# Designing a nanobody against Avd

The target is the bacterial diversity-generating retroelement protein Avd.

Target sequence: MVELSRMEVRADDVIQYGYIAVKQFPKSEKFVLATRITDTMWELAALISSAIDAQYNSDKIKLMKEADRELRKLRIMVRNSMKLGFLPFKKYEHWSKLNDELGRMIGAWMRQISNRKG

Starting nanobody, numbered sequentially along the chain: QVQLAESGGGLVQAGGSLRLSCAASGRTSSGGVEGWFRQAPGKERDFVAGIRISNGGTYYADSVKGRFTITRDNYKNTLYLQMDSLKPEDTAVYYCKGAAVDEDGPGFYFVWGQGTLVTVSS

Here is the predicted structure of the unmutated complex.
Amino acid sequence: MVELSRMEVRADDVIQYGYIAVKQFPKSEKFVLATRITDTMWELAALISSAIDAQYNSDKIKLMKEADRELRKLRIMVRNSMKLGFLPFKKYEHWSKLNDELGRMIGAWMRQISNRKG
Amino acid sequence: QVQLAESGGGLVQAGGSLRLSCAASGRTSSGGVEGWFRQAPGKERDFVAGIRISNGGTYYADSVKGRFTITRDNYKNTLYLQMDSLKPEDTAVYYCKGAAVDEDGPGFYFVWGQGTLVTVSS
């Protein structure tokens, strides 16, 4: 069973690493791509926190589906940051691992909620 | 240091309307999701509505959809909740939830207001 405090910690890990990673982007990209990435990470964390705080499963699932959607957007931007040469492959690899772990936790939690009340 | 202050609560008859405000002081996030939550007597805090700062996209609990409208004034850093067609079951303390970033670091944290009481009489 996915523990909610661990999911919040993993989201923090994604965000903390993401801030470090975008510091290395070219100055021109810090106002465009880096800002998009940080906004997406903020939206992801806020949606997870709100889903945890909601009391009804329908609201929880709705918010967590949006969090999963934001995580997919983040994966796209992270991959393209590496392809465009803004992000070294080793940093891309680590950040992707953190994102994948969070994605598995989000999915597991949604399945737990769906199985209990369908 | 961010502080949130709700206002606009009060007593209203069923079917009436109220507009809640949540003013932020200090440095707030330019991104993320802000929201309203409520806690009825003897119950746990529950999600009401949220808004994405970046594009204005909104989220509503099923219990309030179609009756409540969340908006944000990015210039004033103020979050609003327009509550129409109020019902006695909407009676609760309403809290806003925001996000803040550290001035000098890569940290962020969530902030809650102190709450504003809404009472809907039959």
């Amino acid at each position: 069973m996915v523990e909610l405090s661990r999911m919040e910690v993993r989201a923090d890990d994604v965000i903390q690493y993401g801030y470090i990673a975008v510091k290395q982007f070219p100055k021109s990209e810090k106002f465009v791509l880096a800002t998009r990435i940080t906004d997406t990470m903020w939206e992801l964390a806020a949606l997870i926190s709100s889903a945890i705080d909601a009391q009804y499963n329908s609201d929880k699932i709705k918010l967590m589906k949006e969090a999963d959607r934001e995580l997919r957007k983040l994966r796209i931007m992270v991959r393209n940051s590496m392809k465009l040469g803004f992000l070294p492959f080793k940093k891309y690899e680590h950040w992707s691992k953190l994102n994948d772990e969070l994605g598995r936790m989000i999915g597991a939690w949604m399945r737990q909620i769906s199985n209990r009340k369908g | 240091q961010v502080q949130l202050a709700e206002s606009g609560g009060g007593l209203v008859q069923a079917g009436g309307s109220l507009r809640l405000s949540c003013a932020a002081s200090g440095r707030t996030s330019s991104g993320g999701v802000e929201g309203w939550f409520r806690q009825a007597p003897g119950k746990e805090r529950d999600f009401v509505a949220g808004i994405r700062i970046s594009n204005g996209g909104t989220y509503y609990a099923d219990s309030v959809k179609g009756r409540f409208t969340i908006t944000r004034d990015n210039y004033k850093n103020t979050l609003y909740l327009q509550m129409d067609s109020l019902k006695p079951e909407d009676t609760a303390v309403y809290y806003c939830k925001g996000a803040a970033v550290d001035e000098d670091g890569p940290g962020f944290y969530f902030v809650w207001g102190q709450g504003t009481l809404v009472t809907v009489s039959s």

All structures and binding effects described here are computed predictions, not measurements.

## Mutant 1: V33F

Does V33F bring stronger predicted binding than the baseline, the best design so far?

Prediction: No, binding is about the same. The binder's Val33, in CDR1, rests against the target's Ala46 and Leu47. The larger phenylalanine also reaches target Ser50 and Leu63, but binder Tyr59 loses touch with Leu47, which may offset the gain. Valine stays.

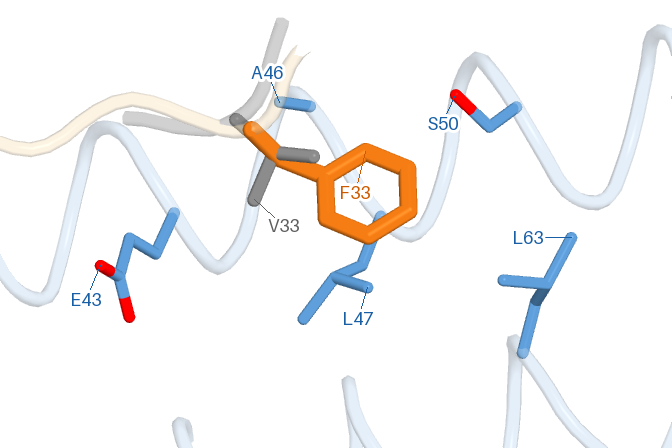
V33F near target Ala46, Leu47, Ser50 and Leu63, with the old side chain gray, the new one orange and target residues blue. Throughout, dashed lines are the polar contacts of just the one model drawn; a bond that most other predictions lack is treated as absent in the text.

## Mutant 2: G57R

If the binder carried G57R, would its modelled binding get stronger?

Prediction: No, it would weaken. The binder's Gly57, in CDR2, has no lasting contact with the target, and the arginine mutant cannot be placed reliably. Contacts therefore offer no explanation, though the loop may need glycine's small size or flexibility. Glycine stays.

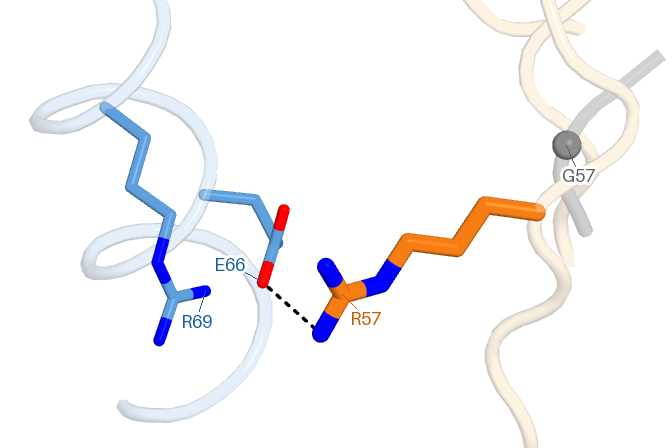
G57R with target Glu66 and Arg69.

## Mutant 3: R52L, A99P and Y109K

Compare this mutant with the baseline: which is expected to bind more tightly?

Prediction: The baseline, by a wide margin, so it stays. In CDR2, binder Arg52 forms salt bridges with target Glu43, Glu66 and Glu70, which leucine cannot do. In CDR3, Ala99 touches target Trp42, while Tyr109 has no steady partner. Proline could also distort that loop, but the mutant has no dependable binding pose and no single substitution can be blamed.

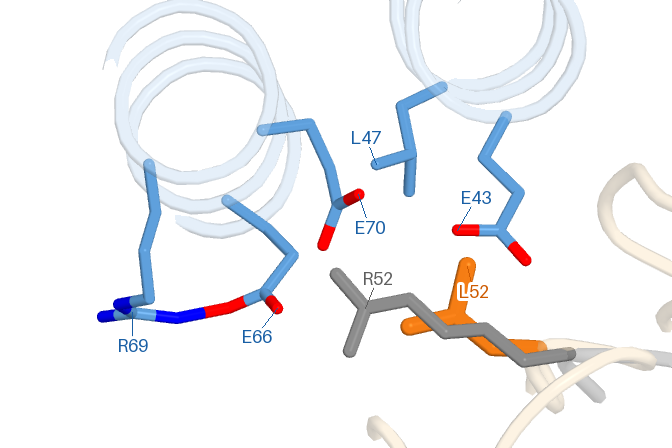
R52L with target Glu43, Leu47, Glu66 and Glu70.

## Mutant 4: V33M

Were the binder to carry V33M, how would it fare against the target?

Prediction: Likely better than the baseline. Methionine touches the same target residues as valine, Ala46 and Leu47, so no new partner explains the gain. Its flexible, nonpolar chain may simply fit this patch of helix more closely. V33M enters the baseline.

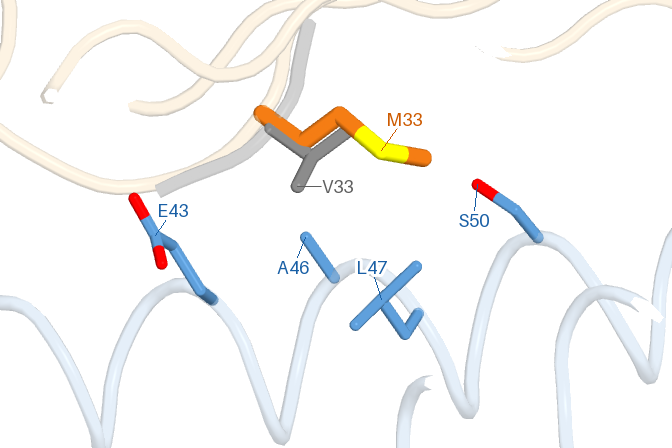
V33M with target Glu43, Ala46, Leu47 and Ser50.

## Mutant 5: A99L and F108Y

Is the computed effect of this CDR3 pair on affinity enhancing, neutral or detrimental?

Prediction: Enhancing. In the current baseline, binder Ala99 no longer touches the target steadily, whereas leucine reaches Trp42. Binder Tyr108 keeps phenylalanine's contacts with target Ile15 and Ala45 but gives up Trp42. Elsewhere, binder Ser30 gains a hydrogen bond to target Asp39, and binder Phe110 meets Ala45.

Covering the tryptophan ring with leucine is a plausible benefit, though neither substitution is tested alone. Both are carried forward.

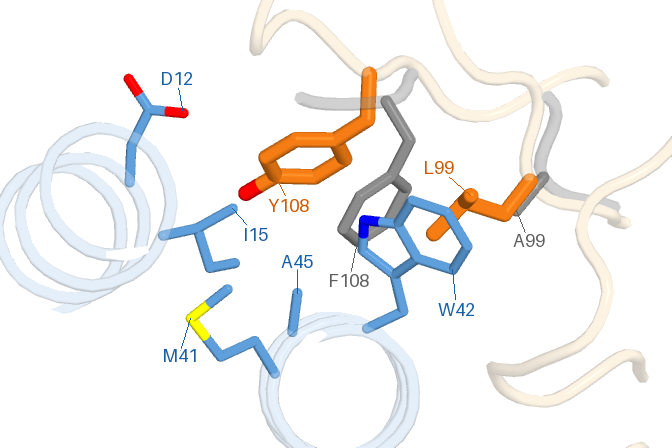
F108Y and A99L with target Ile15, Trp42 and Ala45.

## Mutant 6: M33L, Y59P and L99G

Do these substitutions bring about stronger predicted binding?

Prediction: No, binding weakens greatly. Binder Leu33 keeps target Leu47 but loses Ala46. In CDR2, Tyr59 lies against target Leu47, Leu63 and Glu66, while proline retains only Leu63. Gly99 has no side chain to offer target Trp42, and binder Tyr108 and Phe110 also lose contacts. This widespread loss of nonpolar packing probably accounts for the drop. The baseline stands.

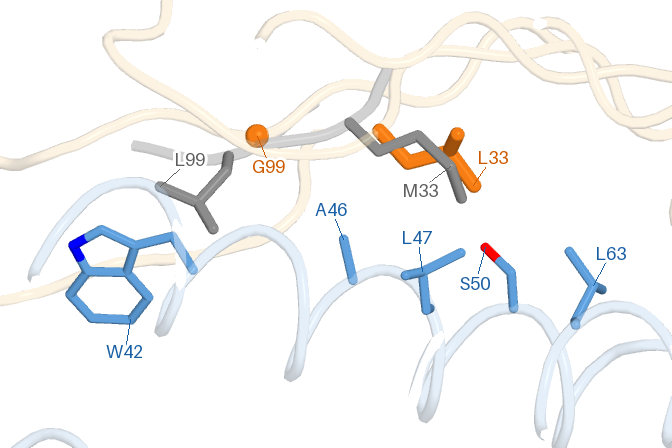
M33L and L99G with target Trp42, Ala46, Leu47 and Leu63.

## Mutant 7: M33F

If the binder carried M33F, would its modelled binding get stronger?

Prediction: No, it would stay about the same. The ring again adds target Ser50 and Leu63 to Ala46 and Leu47, and binder Tyr59 again loses a partner, this time Leu63. The two aromatic side chains may compete for the same surface. Methionine stays.

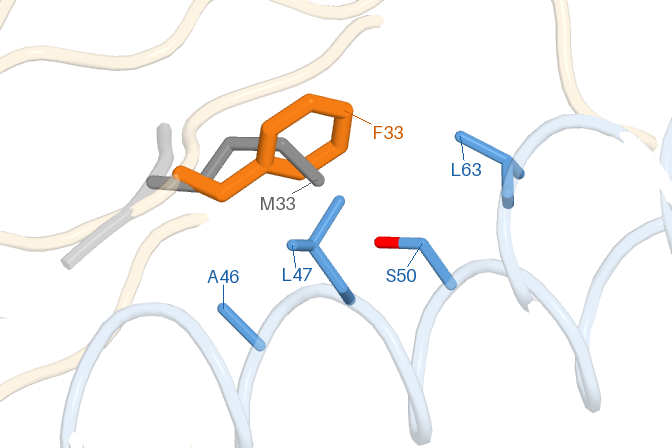
M33F with target Ala46, Leu47, Ser50 and Leu63.

## Mutant 8: S54K

Which is expected to bind more tightly, the S54K mutant or the baseline?

Prediction: Neither; they look equivalent. The binder's Ser54, in CDR2, hydrogen-bonds to target Glu43. Lysine instead forms a salt bridge with target Asp39, while binder Ser30 loses its hydrogen bond to that aspartate. Trading one set of polar partners for another appears to gain nothing, and serine stays.

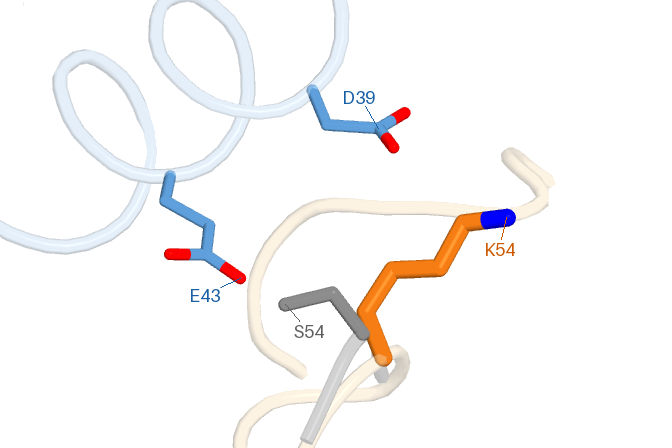
S54K with target Asp39 and Glu43.

## Mutant 9: K97S and F110T

Were the binder to carry these two CDR3 substitutions, how would it fare?

Prediction: Likely far worse, with no trustworthy pose. Binder Lys97 hydrogen-bonds to target Ser49 and forms a salt bridge with Asp53, while Phe110 covers target Ala45, Ala46 and Ser49. Serine lacks the charge and reach, and threonine lacks the broad ring. Either loss could matter, and both original residues remain.

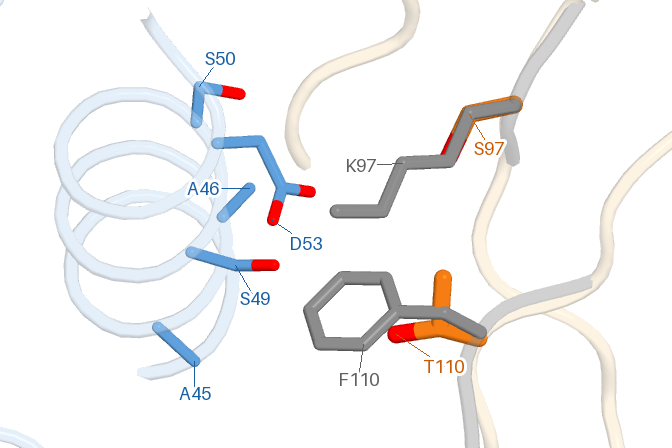
F110T and K97S, laid onto the baseline's pose, with target Ala45, Ala46, Ser49 and Asp53.

## Mutant 10: R52S and Y108D

How would you classify this pair's computed effect on affinity: enhancing, neutral or detrimental?

Prediction: Strongly detrimental, and the binder's placement becomes uncertain. Serine cannot make Arg52's salt bridges to the target's glutamates. Aspartate replaces the binder ring lying against target Ile15 and Ala45 with a charge, which is generally costly on a nonpolar surface. The two effects cannot be separated here, and neither substitution is kept.

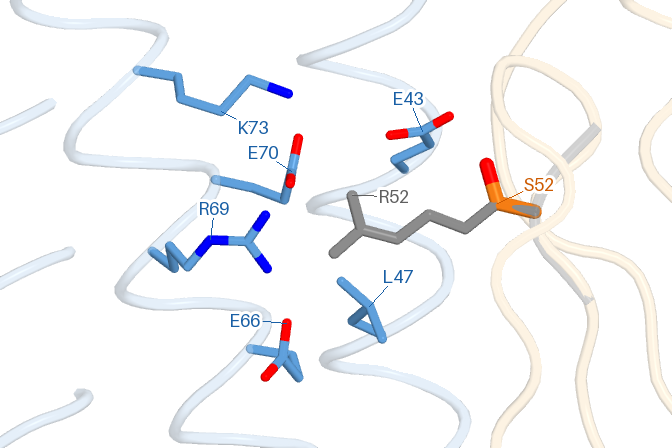
R52S, laid onto the baseline's pose, with target Glu43, Glu66, Glu70 and Lys73.

## Mutant 11: S29F and Y108F

Does this pair produce stronger predicted binding than the baseline?

Prediction: No, binding is much weaker. Binder Ser29, in CDR1, only grazes target Trp42, whereas phenylalanine sits against it. Phe108 adds target Asp12 and Trp42 to Ile15 and Ala45, while binder Pro106 loses target Tyr19. The contacts do not readily explain so large a drop, although crowding around Trp42 is possible. The baseline is unchanged.

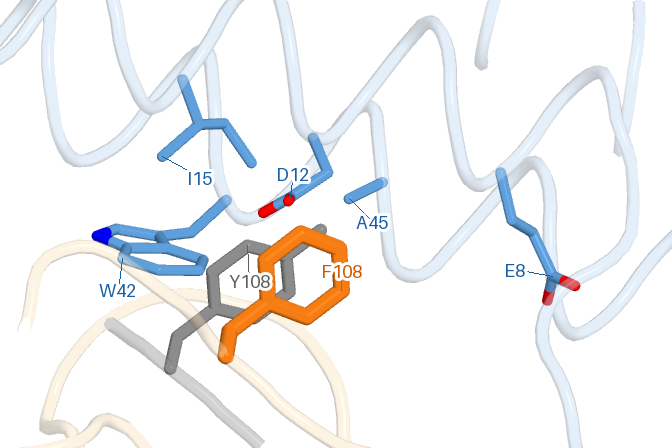
Y108F with target Asp12, Ile15, Trp42 and Ala45.

## Mutant 12: S54K and Y59K

If the binder carried both lysines, would its modelled binding get stronger?

Prediction: No, it would weaken sharply, and the binder adopts a different pose. Lys54 touches target Asp53 instead of Glu43. Lys59 forms a salt bridge with target Asp12, abandoning tyrosine's site on Leu47, Leu63 and Glu66. Since S54K alone is neutral, suspicion falls on Y59K or the combination; a charge probably suits those leucines poorly. Neither is kept.

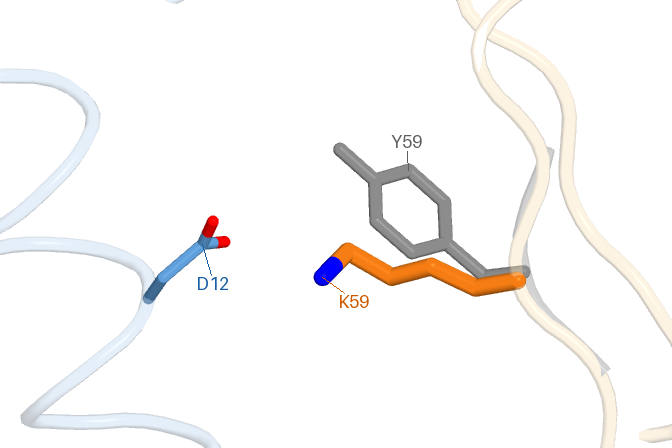
Y59K with target Asp12, the old binder laid onto the new pose.

## Mutant 13: S29P, M33V and R52V

Compare this mutant with the baseline: which is expected to bind more tightly?

Prediction: Neither; they look equivalent, so the baseline stays. Binder Pro29 gives up serine's faint contact with target Trp42, and Val33 keeps target Ala46 and Leu47. Val52 touches target Glu43 but forms no salt bridges, so arginine's charge appears dispensable in this combination. Arg52 also sits near the target's positively charged Lys73, and that repulsion may offset some of its attraction to the glutamates.

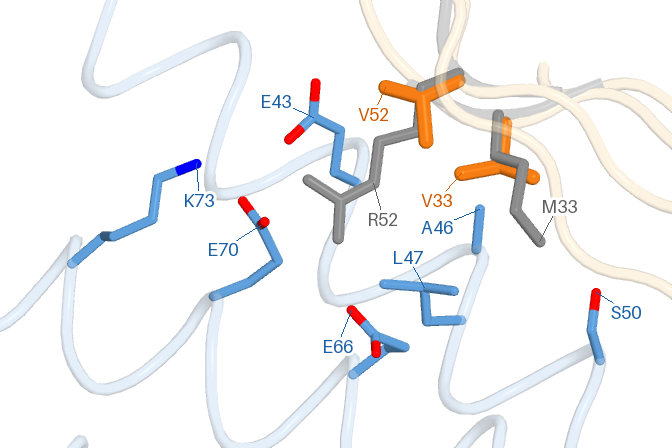
R52V and M33V with target Glu43, Ala46, Leu47, Glu66, Glu70 and Lys73.

## Mutant 14: S29F, R52F and L99A

Were the binder to carry these substitutions, how would it fare?

Prediction: Likely far worse than the baseline, which stays. Binder Phe52 exchanges the salt bridges for contact with target Glu43 and Leu47. Neither Phe29 nor Ala99 holds on to target Trp42, and binder Ser30 and Tyr59 lose target Asp39 and Leu63, respectively. Uncovering Trp42 may contribute, as may a bulky ring among acidic residues, but neither cause is isolated.

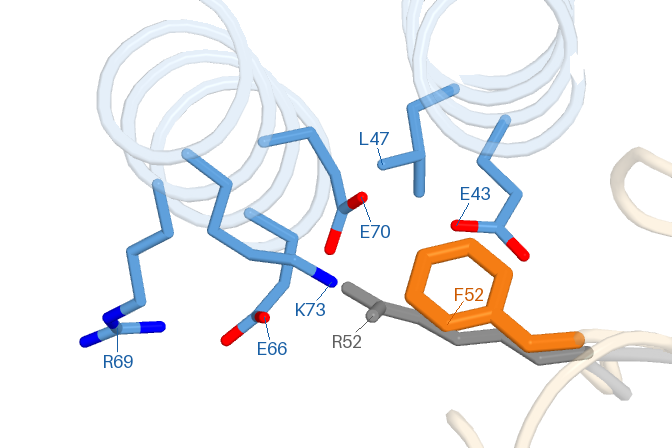
R52F with target Glu43, Leu47, Glu66 and Glu70.

## Mutant 15: R52G, N55S and Y59F

Is the computed effect of these CDR2 substitutions on affinity enhancing, neutral or detrimental?

Prediction: Enhancing. Binder Gly52 only brushes target Glu43, shedding both the salt bridges and the repulsion from Lys73. Asn55 has no steady partner, but Ser55 hydrogen-bonds to Glu43 through both side chain and backbone. Phe59 keeps tyrosine's contacts with target Leu47, Leu63 and Glu66.

Binder Ser54 now rests against target Asp39 and loses a hydrogen bond to Glu43, while binder Ser30 and Phe110 also give up contacts. Removing arginine may let the loop settle around Glu43, though the credit belongs to the set. All three enter the baseline.

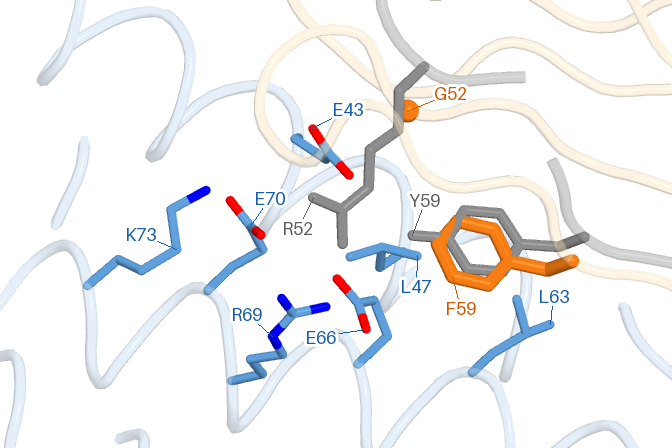
R52G and Y59F with target Glu43, Leu47, Leu63, Glu66 and Lys73.

## Mutant 16: S29P, M33F and G105P

Do these substitutions bring about stronger predicted binding?

Prediction: No, binding matches the baseline, which stays. Binder Pro29 gains target Trp42, and Phe33 adds target Ala46 to methionine's current partners, Leu47 and Leu63. In CDR3, Pro105 loses glycine's slight contact with target Tyr19. Binder Ser30 and Tyr108 gain hydrogen bonds to target Asp39 and Asp12, respectively, but Ser55 loses its backbone bond to Glu43. Gains and losses seem to cancel.

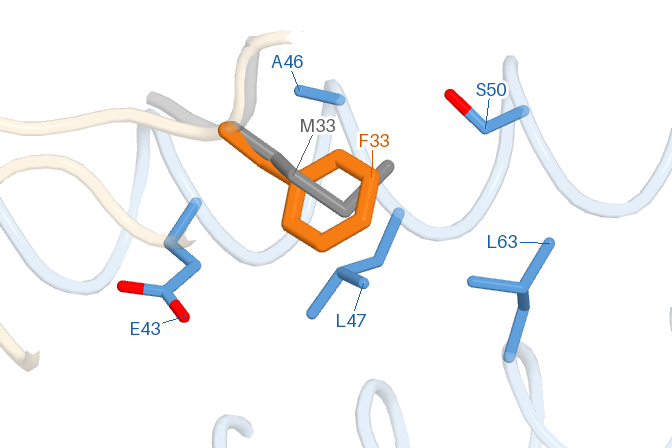
M33F with target Ala46, Leu47 and Leu63.

## Mutant 17: F59Y

If the binder carried F59Y, would its modelled binding get stronger?

Prediction: No, it would stay about the same. Either ring lies against target Leu47, Leu63 and Glu66. Tyrosine adds a hydrogen bond to target Glu43, and binder Ser54 gains one to Asp39, but binder Ser55 loses its backbone bond to Glu43. The hydroxyl seems optional, suggesting that the previous gain comes mainly from R52G, N55S or both. Phenylalanine stays.

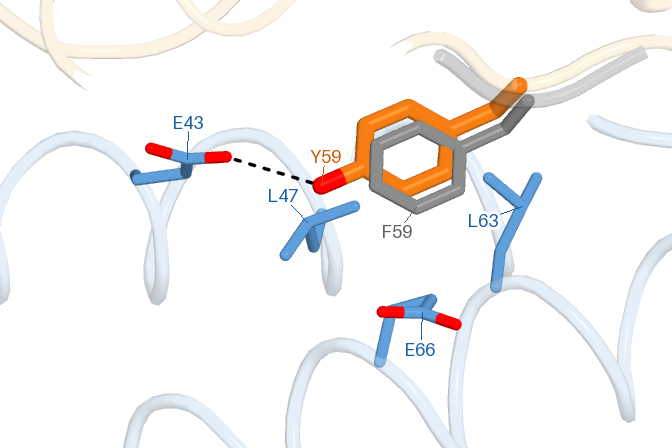
F59Y with target Glu43, Leu47, Leu63 and Glu66.

## The resulting design

The best design overall is mutant 15, carrying V33M, R52G, N55S, Y59F, A99L and F108Y. It is predicted to bind far better than the starting nanobody, and its interface is modelled with confidence.

Final sequence: QVQLAESGGGLVQAGGSLRLSCAASGRTSSGGMEGWFRQAPGKERDFVAGIGISSGGTFYADSVKGRFTITRDNYKNTLYLQMDSLKPEDTAVYYCKGLAVDEDGPGYYFVWGQGTLVTVSS

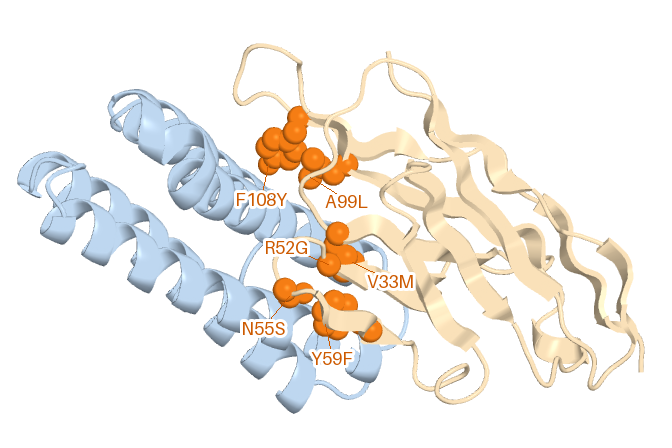
The whole final complex, with the target pale blue, the binder pale orange and side chains that differ from the start as orange spheres.

## What Avd wants from a binder

The predictions favor nonpolar side chains across the target's helical face. Binder position 33 favors methionine, or comparably phenylalanine, against target Leu47 and Leu63, with either phenylalanine or tyrosine at 59 alongside. In CDR3, the favored design sets Leu99 and Val101 against target Trp42, Tyr108 against Ile15 and Ala45, and Phe110 against Ala46 and Ser49.

Polar contacts complete the modelled interface. Binder Lys97 pairs with target Asp53, and the favored CDR2 combines Gly52 with serines at 54 and 55 that hydrogen-bond to target Glu43. The framework contributes too, though no mutant tests it: binder Phe37 and Phe47 provide packing, residues 44 to 46 meet the target's loop at Gln55, and Asp62 pairs with target Lys62.

The predictions disfavor arginine at binder position 57. They also disfavor combinations that put charges at 59 or 108, proline at 59 or 99, or phenylalanine at 29, or that shrink Leu99 or both Lys97 and Phe110, although individual blame is uncertain. Extra contacts and new salt bridges do not by themselves promise better predicted binding, so check what each one costs its neighbors.